Edits at the Interface of a Minibinder Against Ribosomal Protein bS6

The target is the small ribosomal subunit protein bS6 from a Pelagibacteraceae bacterium.

Target sequence: MTKFEAVILLSPEISTTVRSDIVNSFNDLISDSSGKIIANEDWGLRDLIYKIDNFSKAFYNFFQIEIDGNKIENIKKTINQNENFIRHIFVKVDNHQELPTKLNYEKK

Starting minibinder sequence: QEEIVEFPGSPEQEALVRRFDRALDRYEARTGRRAYPRSARKLFRKGILGYYPDEVDEVVRAAEAAQ

Modelled complex:
């Protein structure tokens, strides 16, 4: 198991209910690949420096995960099939930092 | 993991991102804490995650003042 941070950028036009469903489906994708969601954090609606899919903002969702790195490509393929996902990144880390981050929407 | 995408922003935006990234390195070196997660830093470097000039100035000042 390797430690990763994931950030998922979602369409700014989706409802809170749809966002919640997508976050739950991401959790299921990780669990179905024998990974673990250690924690997550809602970064809220934030600016994009340049337009992506003609949007200038996106909902950012942060996850701390532990998973075998060889599972990441199939997870990405599944994410890419859903038009509500604008972008995603996965970043390997040595250690998960303490939450909240400075980007946490609810701590403002 | 993701391939590097050329930064499409202005030269000013690129300079701010580089200054910000260096300030975050200094902040972490001096405090032992990550001001921003590694993924957020990657999003800044890719020119994706939006940031505000006040946030950059705050981190730069904190890093420089600790010298």
């Amino acid at each position: 198991m390797t430690k990763f941070e994931a950030v998922i950028l979602l369409s700014p036009e989706i409802s809170t209910t749809v966002r919640s469903d997508i976050v739950n489906s991401f959790n299921d994708l990780i669990s179905d690949s024998s990974g673990k969601i250690i924690a997550n954090e809602d970064w809220g609606l934030r600016d994009l420096i340049y337009k992506i899919d003609n949007f200038s903002k996106a909902f950012y969702n942060f996850f701390q995960i532990e998973i075998d790195g060889n599972k990441i490509e199939n997870i990405k393929k599944t994410i890419n099939q859903n038009e509500n996902f604008i972008r995603h990144i996965f970043v390997k880390v040595d250690n998960h930092q303490e939450l909240p981050t400075k980007l946490n929407y609810e701590k403002k | 993991q993701e391939e590097i995408v050329e930064f499409p922003g202005s030269p000013e935006q690129e300079a701010l991102v580089r200054r910000f990234d260096r300030a975050l390195d200094r902040y972490e070196a001096r405090t032992g804490r990550r001001a921003y997660p590694r993924s957020a830093r990657k999003l800044f470097r890719k020119g994706i995650l939006g940031y505000y000039p006040d946030e950059v100035d705050e981190v730069v000042r904190a890093a420089e003042a600790a010298q």

The structures and the binding effects described here are all computed, not measured, and experiments could turn out differently.

The first edit is Leu43 to Lys, in the binder's second helix. Leu43 lies against the target's Val7, Tyr60 and Ile89. The edited design is a far poorer predicted binder, and the starting design remains the current lead. The model no longer places Lys43 with confidence. A likely reason is that a charged side chain suits these largely nonpolar neighbors badly.

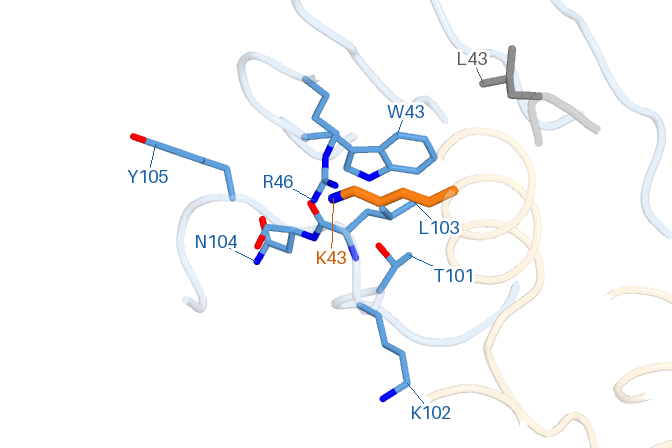
Leu43 to Lys, laid onto the earlier design's pose: old side chain gray, new one orange, and target residues, including Trp43, Arg46 and Lys102, blue. In every panel, a dashed line is a polar contact in that particular model; the text counts only contacts that most of the models share.

The second design combines Ala35 to Gln, Leu43 to Val and Gly50 to His. Ala35, in a loop, makes slight contact with the target's Lys102; Leu43 has the nonpolar contacts just described; Gly50, in another loop, grazes the target's Asp47 and Ile49. Predicted binding is sharply reduced, and the lead stays. None of the three new residues has a trustworthy position. Valine is still nonpolar but smaller than leucine, so it may fill the space less well, though the other two edits could equally be at fault.

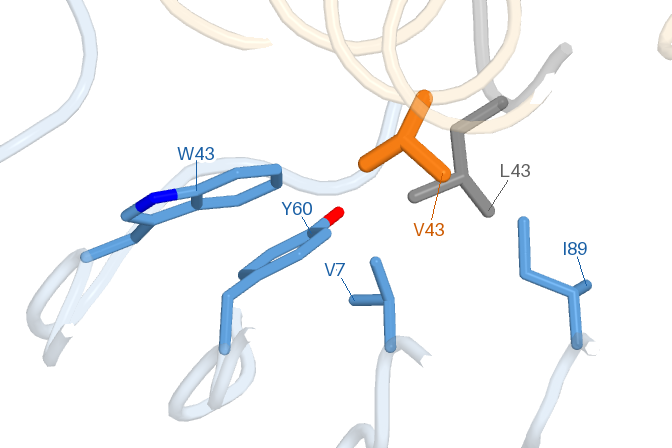
Leu43 to Val, laid onto the earlier design's pose, with the target's Val7, Trp43, Tyr60 and Ile89.

Three helix 2 edits come next: Arg38 to Tyr, Ser39 to Asn and Lys42 to Phe. The backbones of Arg38 and Ser39 both hydrogen-bond to the target's Glu5. Arg38 also lies against Val93, while Ser39 adds a side-chain hydrogen bond to Glu5 and touches Val91. Lys42 rests along Ile89 and Val91. The modelled interface deteriorates badly, so the lead is kept. With no dependable placement for the new side chains, the loss can't be assigned to one of them; all three are bulkier or differently shaped, and crowding is one possibility.

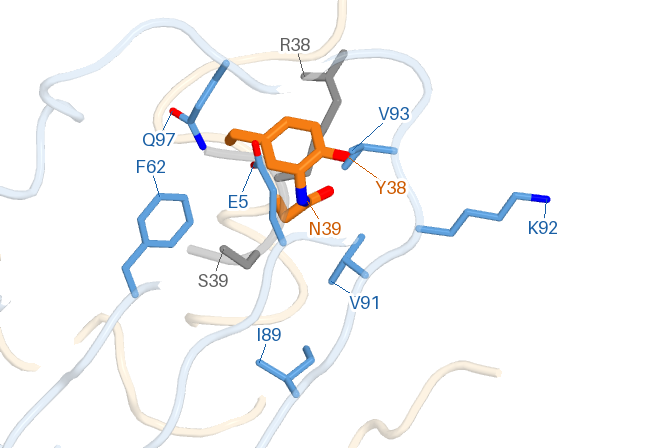
Arg38 to Tyr and Ser39 to Asn, with the target's Glu5, Ile89, Val91 and Val93 among the residues drawn.

Another design carries Pro37 to Trp, Arg38 to Lys and Ile48 to Tyr. Pro37, in a loop, sits among the target's Trp43, Phe62, Gln97 and Thr101. Arg38 has the Glu5 and Val93 contacts already described. Ile48, in the loop after helix 2, pairs backbone to backbone with the target's Ile49, lies against Tyr50, and hydrogen-bonds to Tyr60 through its backbone. This design is far less likely to bind, by the model, and is set aside. The new contacts can't be read reliably. Two large aromatic rings replacing smaller side chains may be hard to accommodate, but the edits are not separated.

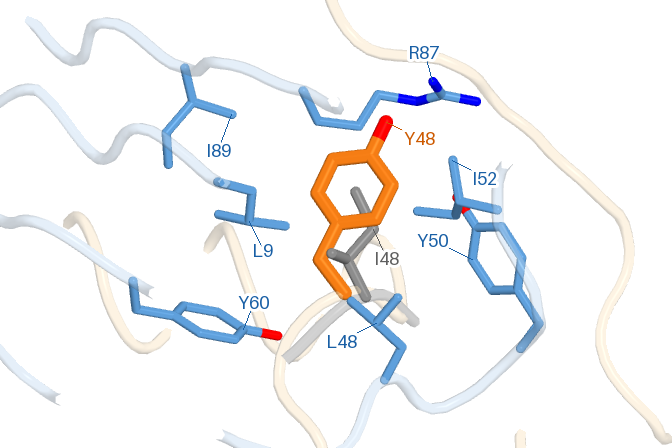
Ile48 to Tyr, with the target's Leu9, Tyr50, Ile52 and Tyr60 among the residues drawn.

Arg38 to Ala is now paired with Lys46 to Gln. Arg38 offers its backbone hydrogen bond to the target's Glu5 and its side-chain contact with Val93; Lys46, late in helix 2, only brushes Tyr50. Predicted binding is essentially unchanged, and the lead stays as it was. Ala38 keeps the backbone bond but loses Val93, and Gln46 brushes Ile89 instead. Elsewhere, the binder's Tyr52 gains a hydrogen bond and packing with the target's Asp47, while Arg34 loses its hydrogen bond to the backbone of Asn95. The surviving backbone bond, which needs no particular side chain, may explain why alanine is tolerated.

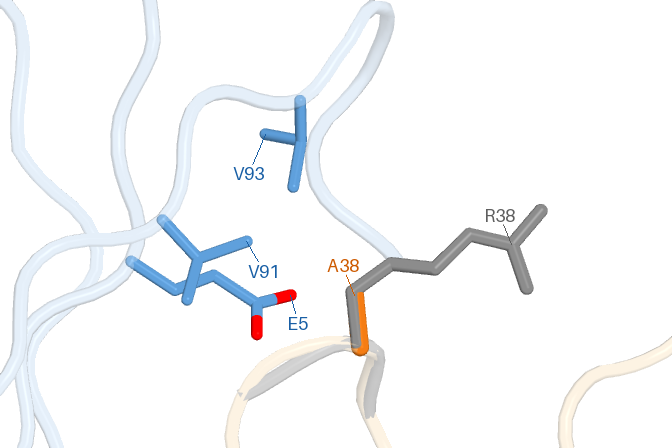
Arg38 to Ala, with the target's Glu5, Val91 and Val93.

The next design joins Gln13 to Glu, Lys46 to Gln and Leu49 to Met. Gln13, in helix 1, touches the target's Ile49 lightly, Lys46 brushes Tyr50, and Leu49, in a loop, nestles against Tyr60 and Leu103. This design outperforms the lead in silico and replaces it, so all three edits are carried forward. Glu13 now hydrogen-bonds to the target's Tyr50, and Met49 reaches Trp43 and Tyr60, giving up Leu103. The binder's Gly50 gains a backbone hydrogen bond to Arg46, and Tyr52 engages Asp47. Methionine's long, flexible, nonpolar side chain may suit the aromatic pair, but the gain belongs to the set.

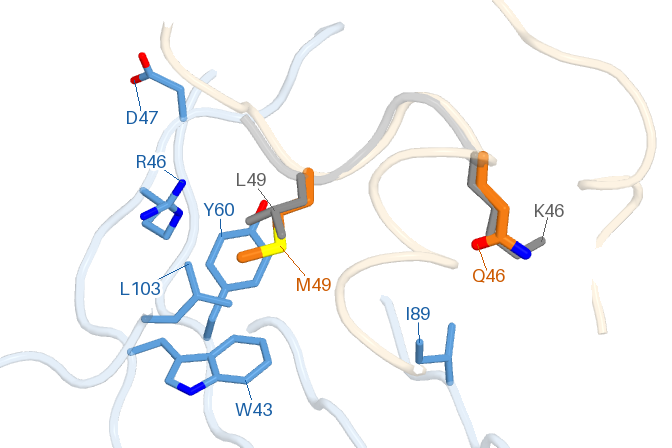
Leu49 to Met and Lys46 to Gln, with the target's Trp43, Asp47, Tyr60 and Leu103 among the residues drawn.

On this new lead, Ser39 is changed to Ala and Met49 to Leu. Ser39 holds Glu5 through both backbone and side chain and touches Val91; Met49 lies against Trp43 and Tyr60. The result is level with the current lead, which is retained. Ala39 keeps its backbone bond to Glu5 and rests against Glu5 and Ile89, while Leu49 retains Tyr60 alone. Ala35 loses Lys102, and Gly50 loses its backbone bonds to Arg46 and Asp47. Both replacements are small or nonpolar enough to fit, it seems, although the lost contacts might have suggested a decline.

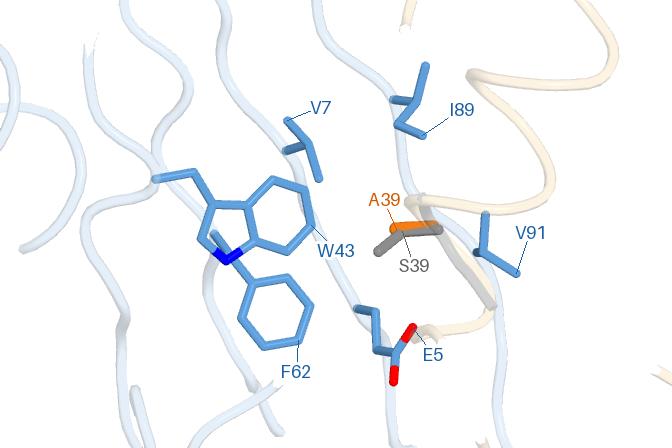
Ser39 to Ala, with the target's Glu5, Val7, Ile89 and Val91 among the residues drawn.

Arg34 to Met, Lys42 to Ile and Leu43 to Ser are tried together. In the current lead, Arg34, in a loop, forms a salt bridge with the target's Glu5, hydrogen-bonds to the backbone of Asn95 and lies along Gln97. Lys42 touches Val91, and Leu43 covers Val7 and Ile89. The design underperforms by a wide margin in silico and is not adopted. Met34 retains only Gln97, Ile42 still meets Val91, and Ser43 makes slight contact with Tyr60 and Ile89. The binder's Ser39 also loses its packing against Glu5. Losing a charge partner for Glu5 and nonpolar bulk at position 43 probably both hurt, in unknown proportion.

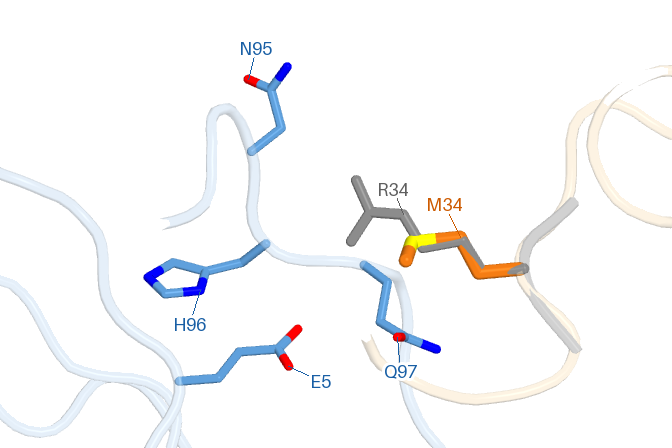
Arg34 to Met, with the target's Glu5, Asn95, His96 and Gln97.

The following design has Ile48 to Leu and Ala62 to Glu. Ile48 pairs through its backbone with the backbone of the target's Ile49; Ala62, in helix 3, has no lasting contact with the target. Predicted binding is improved, and both edits enter the new lead. Leu48 now makes a backbone hydrogen bond to Tyr60, and Glu62 forms a salt bridge with Lys102. The attraction of opposite charges is a plausible source of gain, though the two edits are not tested apart.

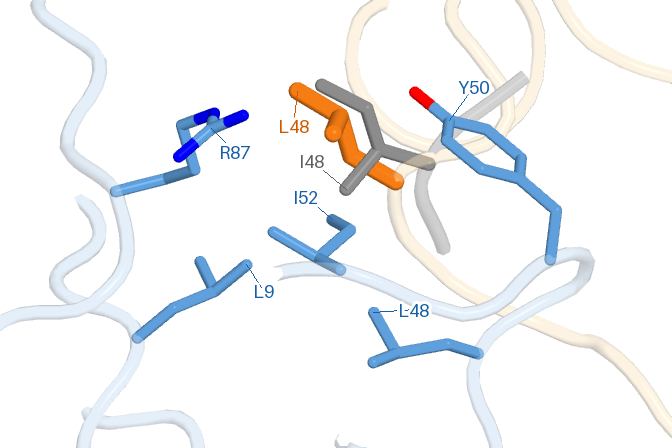
Ile48 to Leu, with the target's Leu9, Leu48, Tyr50, Ile52 and Arg87.

Ser39 to Ala now stands alone. As before, Ser39 bonds to the target's Glu5 through backbone and side chain and lies against Glu5 and Val91. The edit makes no real difference to predicted binding, and the lead keeps its serine. Ala39 retains the backbone bond and touches Ile89, while the binder's Lys42 picks up Val91. The serine hydroxyl's bond to Glu5 therefore seems dispensable, perhaps because the backbone bond remains.

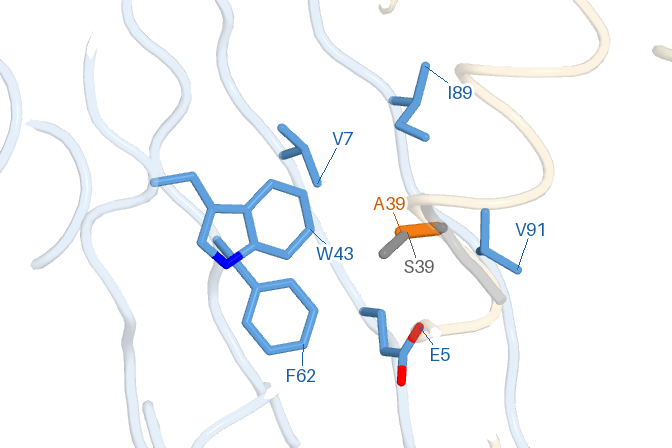
Ser39 to Ala in the newer lead, with the target's Glu5, Phe62, Ile89 and Val91 among the residues drawn.

Gly50 to Lys is also a single edit. Gly50 bonds through its backbone to the target's Arg46 and pairs backbone to backbone with Asp47. The modelled interface deteriorates severely, and the lead stands. Lys50 cannot be placed with confidence. Glycine has no side chain, so the likeliest problem is the bulk of lysine where the two backbones meet closely.

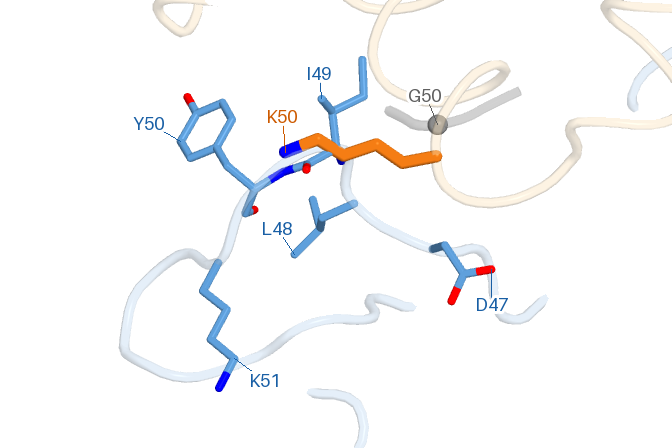
Gly50 to Lys, laid onto the earlier design's pose, with the target's Asp47, Leu48, Ile49, Tyr50 and Lys51.

Arg38 to Ala is then made by itself. Arg38 supplies the backbone hydrogen bond to the target's Glu5 and packing against Val93. Predicted binding stays about where it was, and arginine remains in the lead. Ala38 keeps the backbone bond and gives up Val93; Arg34 again loses its bond to the backbone of Asn95. The long side chain appears to add little here, in keeping with a contact carried mainly by the backbone.

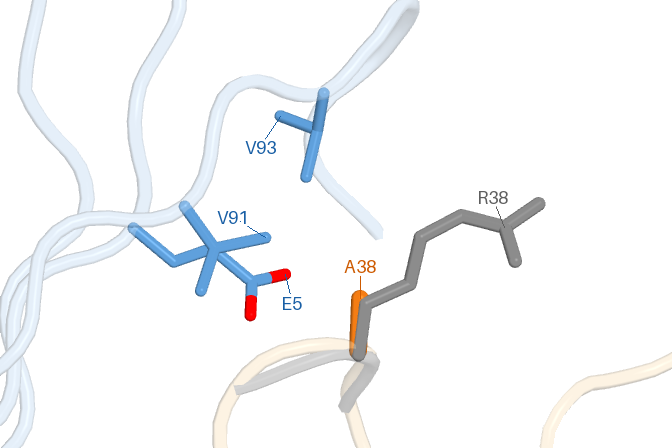
Arg38 to Ala in the newer lead, with the target's Glu5, Val91 and Val93.

Tyr51 to Leu changes a loop residue that grazes the target's Arg46. The edited design is a better predicted binder and becomes the current lead. Leu51 itself has no stable contact with the target. Arg34 gains a backbone hydrogen bond to Gln97, whereas the binder's Tyr27 and Ala35 lose their contacts with Lys102. These changes do not clearly explain the improvement.

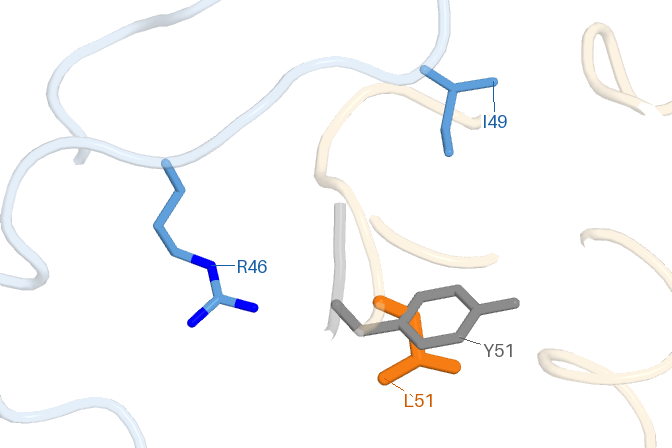
Tyr51 to Leu, with the target's Arg46 and Ile49.

Pro8 to Phe, Lys42 to Ala and Gly50 to Lys form the next combination. Pro8, in an early loop, lies against the target's Tyr50; Lys42 touches Val91; Gly50 has its backbone bonds to Arg46 and Asp47. The design is far less likely to bind, by the model, and the lead is unchanged. None of the new residues is placed reliably. Gly50 to Lys alone brought a similarly large loss, so its bulk may be enough to account for this one, leaving the other two edits unjudged.

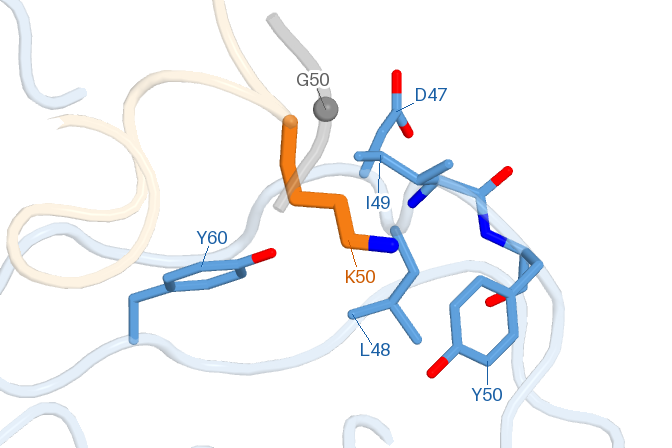
Gly50 to Lys within the combination, with the target's Asp47, Leu48, Ile49, Tyr50 and Tyr60.

A related design has Pro8 to Phe, Ser39 to Ala and Gly50 to Lys. Pro8 again meets the target's Tyr50, Ser39 binds Glu5 and touches Val91, and Gly50 bonds to Arg46 and Asp47. Predicted binding falls steeply, and the lead holds. The model offers no firm position for any of the three. Since Ser39 to Ala was neutral alone, the bulk at position 50 is again the likelier cause, with Pro8 to Phe still untested by itself.

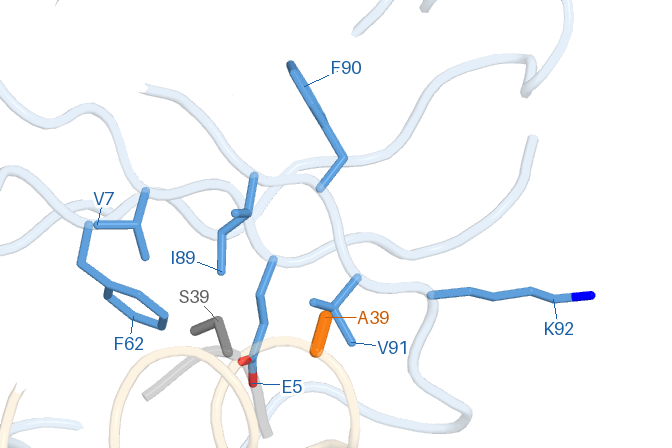
Ser39 to Ala within the combination, laid onto the earlier design's pose, with the target's Glu5, Ile89 and Val91 among the residues drawn.

Gln46 to Arg, Leu48 to Ile and Met49 to Leu are made together. Gln46 skims the target's Tyr50 and Ile89, Leu48 bonds through its backbone to Tyr60, and Met49 lies against Trp43, Arg46 and Tyr60. This is a much poorer predicted binder, and the lead is kept. Arg46 still skims Ile89, Ile48 returns to backbone pairing with Ile49, and Leu49 keeps only Tyr60; the binder's Ala35 and Val59 gain Lys102. The narrower reach of Leu49 may contribute, but the contacts do not account for so large a drop.

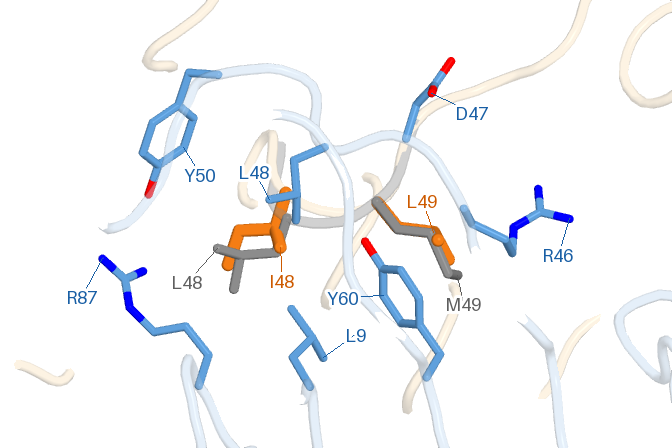
Leu48 to Ile and Met49 to Leu, with the target's Arg46, Asp47, Tyr50 and Tyr60 among the residues drawn.

Another pair is Gly9 to Phe and Phe44 to Asp. Gly9, in the early loop, grazes the target's Ile49, and Phe44, in helix 2, grazes Arg46. The modelled interface deteriorates heavily, and the pair is rejected. Neither new residue has a credible placement. The original contacts are too slight to explain the loss; a bulky ring replacing glycine, or a charge replacing an aromatic ring, might instead disturb the binder itself.

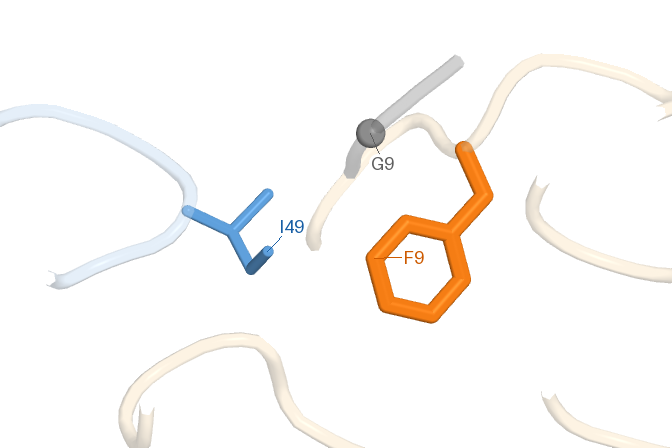
Gly9 to Phe, laid onto the earlier design's pose, with the target's Ile49.

The best design overall is therefore the lead set by Tyr51 to Leu. It also carries Gln13 to Glu, Lys46 to Gln, Ile48 to Leu, Leu49 to Met and Ala62 to Glu, and its predicted binding is far better than the starting design's.

Best design sequence: QEEIVEFPGSPEEEALVRRFDRALDRYEARTGRRAYPRSARKLFRQGLMGLYPDEVDEVVREAEAAQ

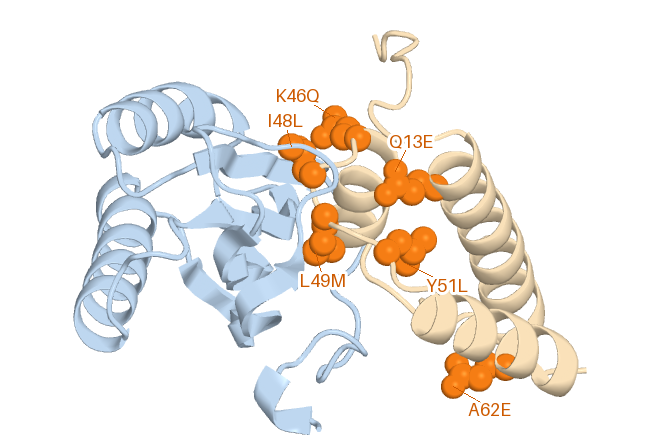
The whole final complex, target pale blue and binder pale orange, with the side chains that differ from the start shown as orange spheres.

For this target, the predictions favor a nonpolar center with charged partners around it. Leucine at binder position 43 belongs against the target's Val7, Tyr60 and Ile89: lysine fails there alone, while valine and serine appear only in failing combinations. Position 50 should stay glycine, since lysine alone is very costly and histidine appears in a failing set. At positions 38 and 39 the backbone bonds to Glu5 seem to matter more than the side chains, as alanine is neutral at either; larger replacements there remain doubtful.

Proline at 37 fits among Trp43, Phe62, Gln97 and Thr101, and arginine at 34 suits Glu5 and Asn95, though both were changed only alongside other edits. Position 48 favors leucine or isoleucine over tyrosine, and position 49 a nonpolar side chain, with methionine reaching more of the target than leucine. Leucine at 51 is favored for reasons the contacts leave open. Acidic residues in helix 3 suit the target's basic ones: in the best design Glu55 pairs with Arg46, and Glu58 and Glu62 with Lys102. The main things to avoid are charge or lost bulk at position 43 and any side chain at position 50.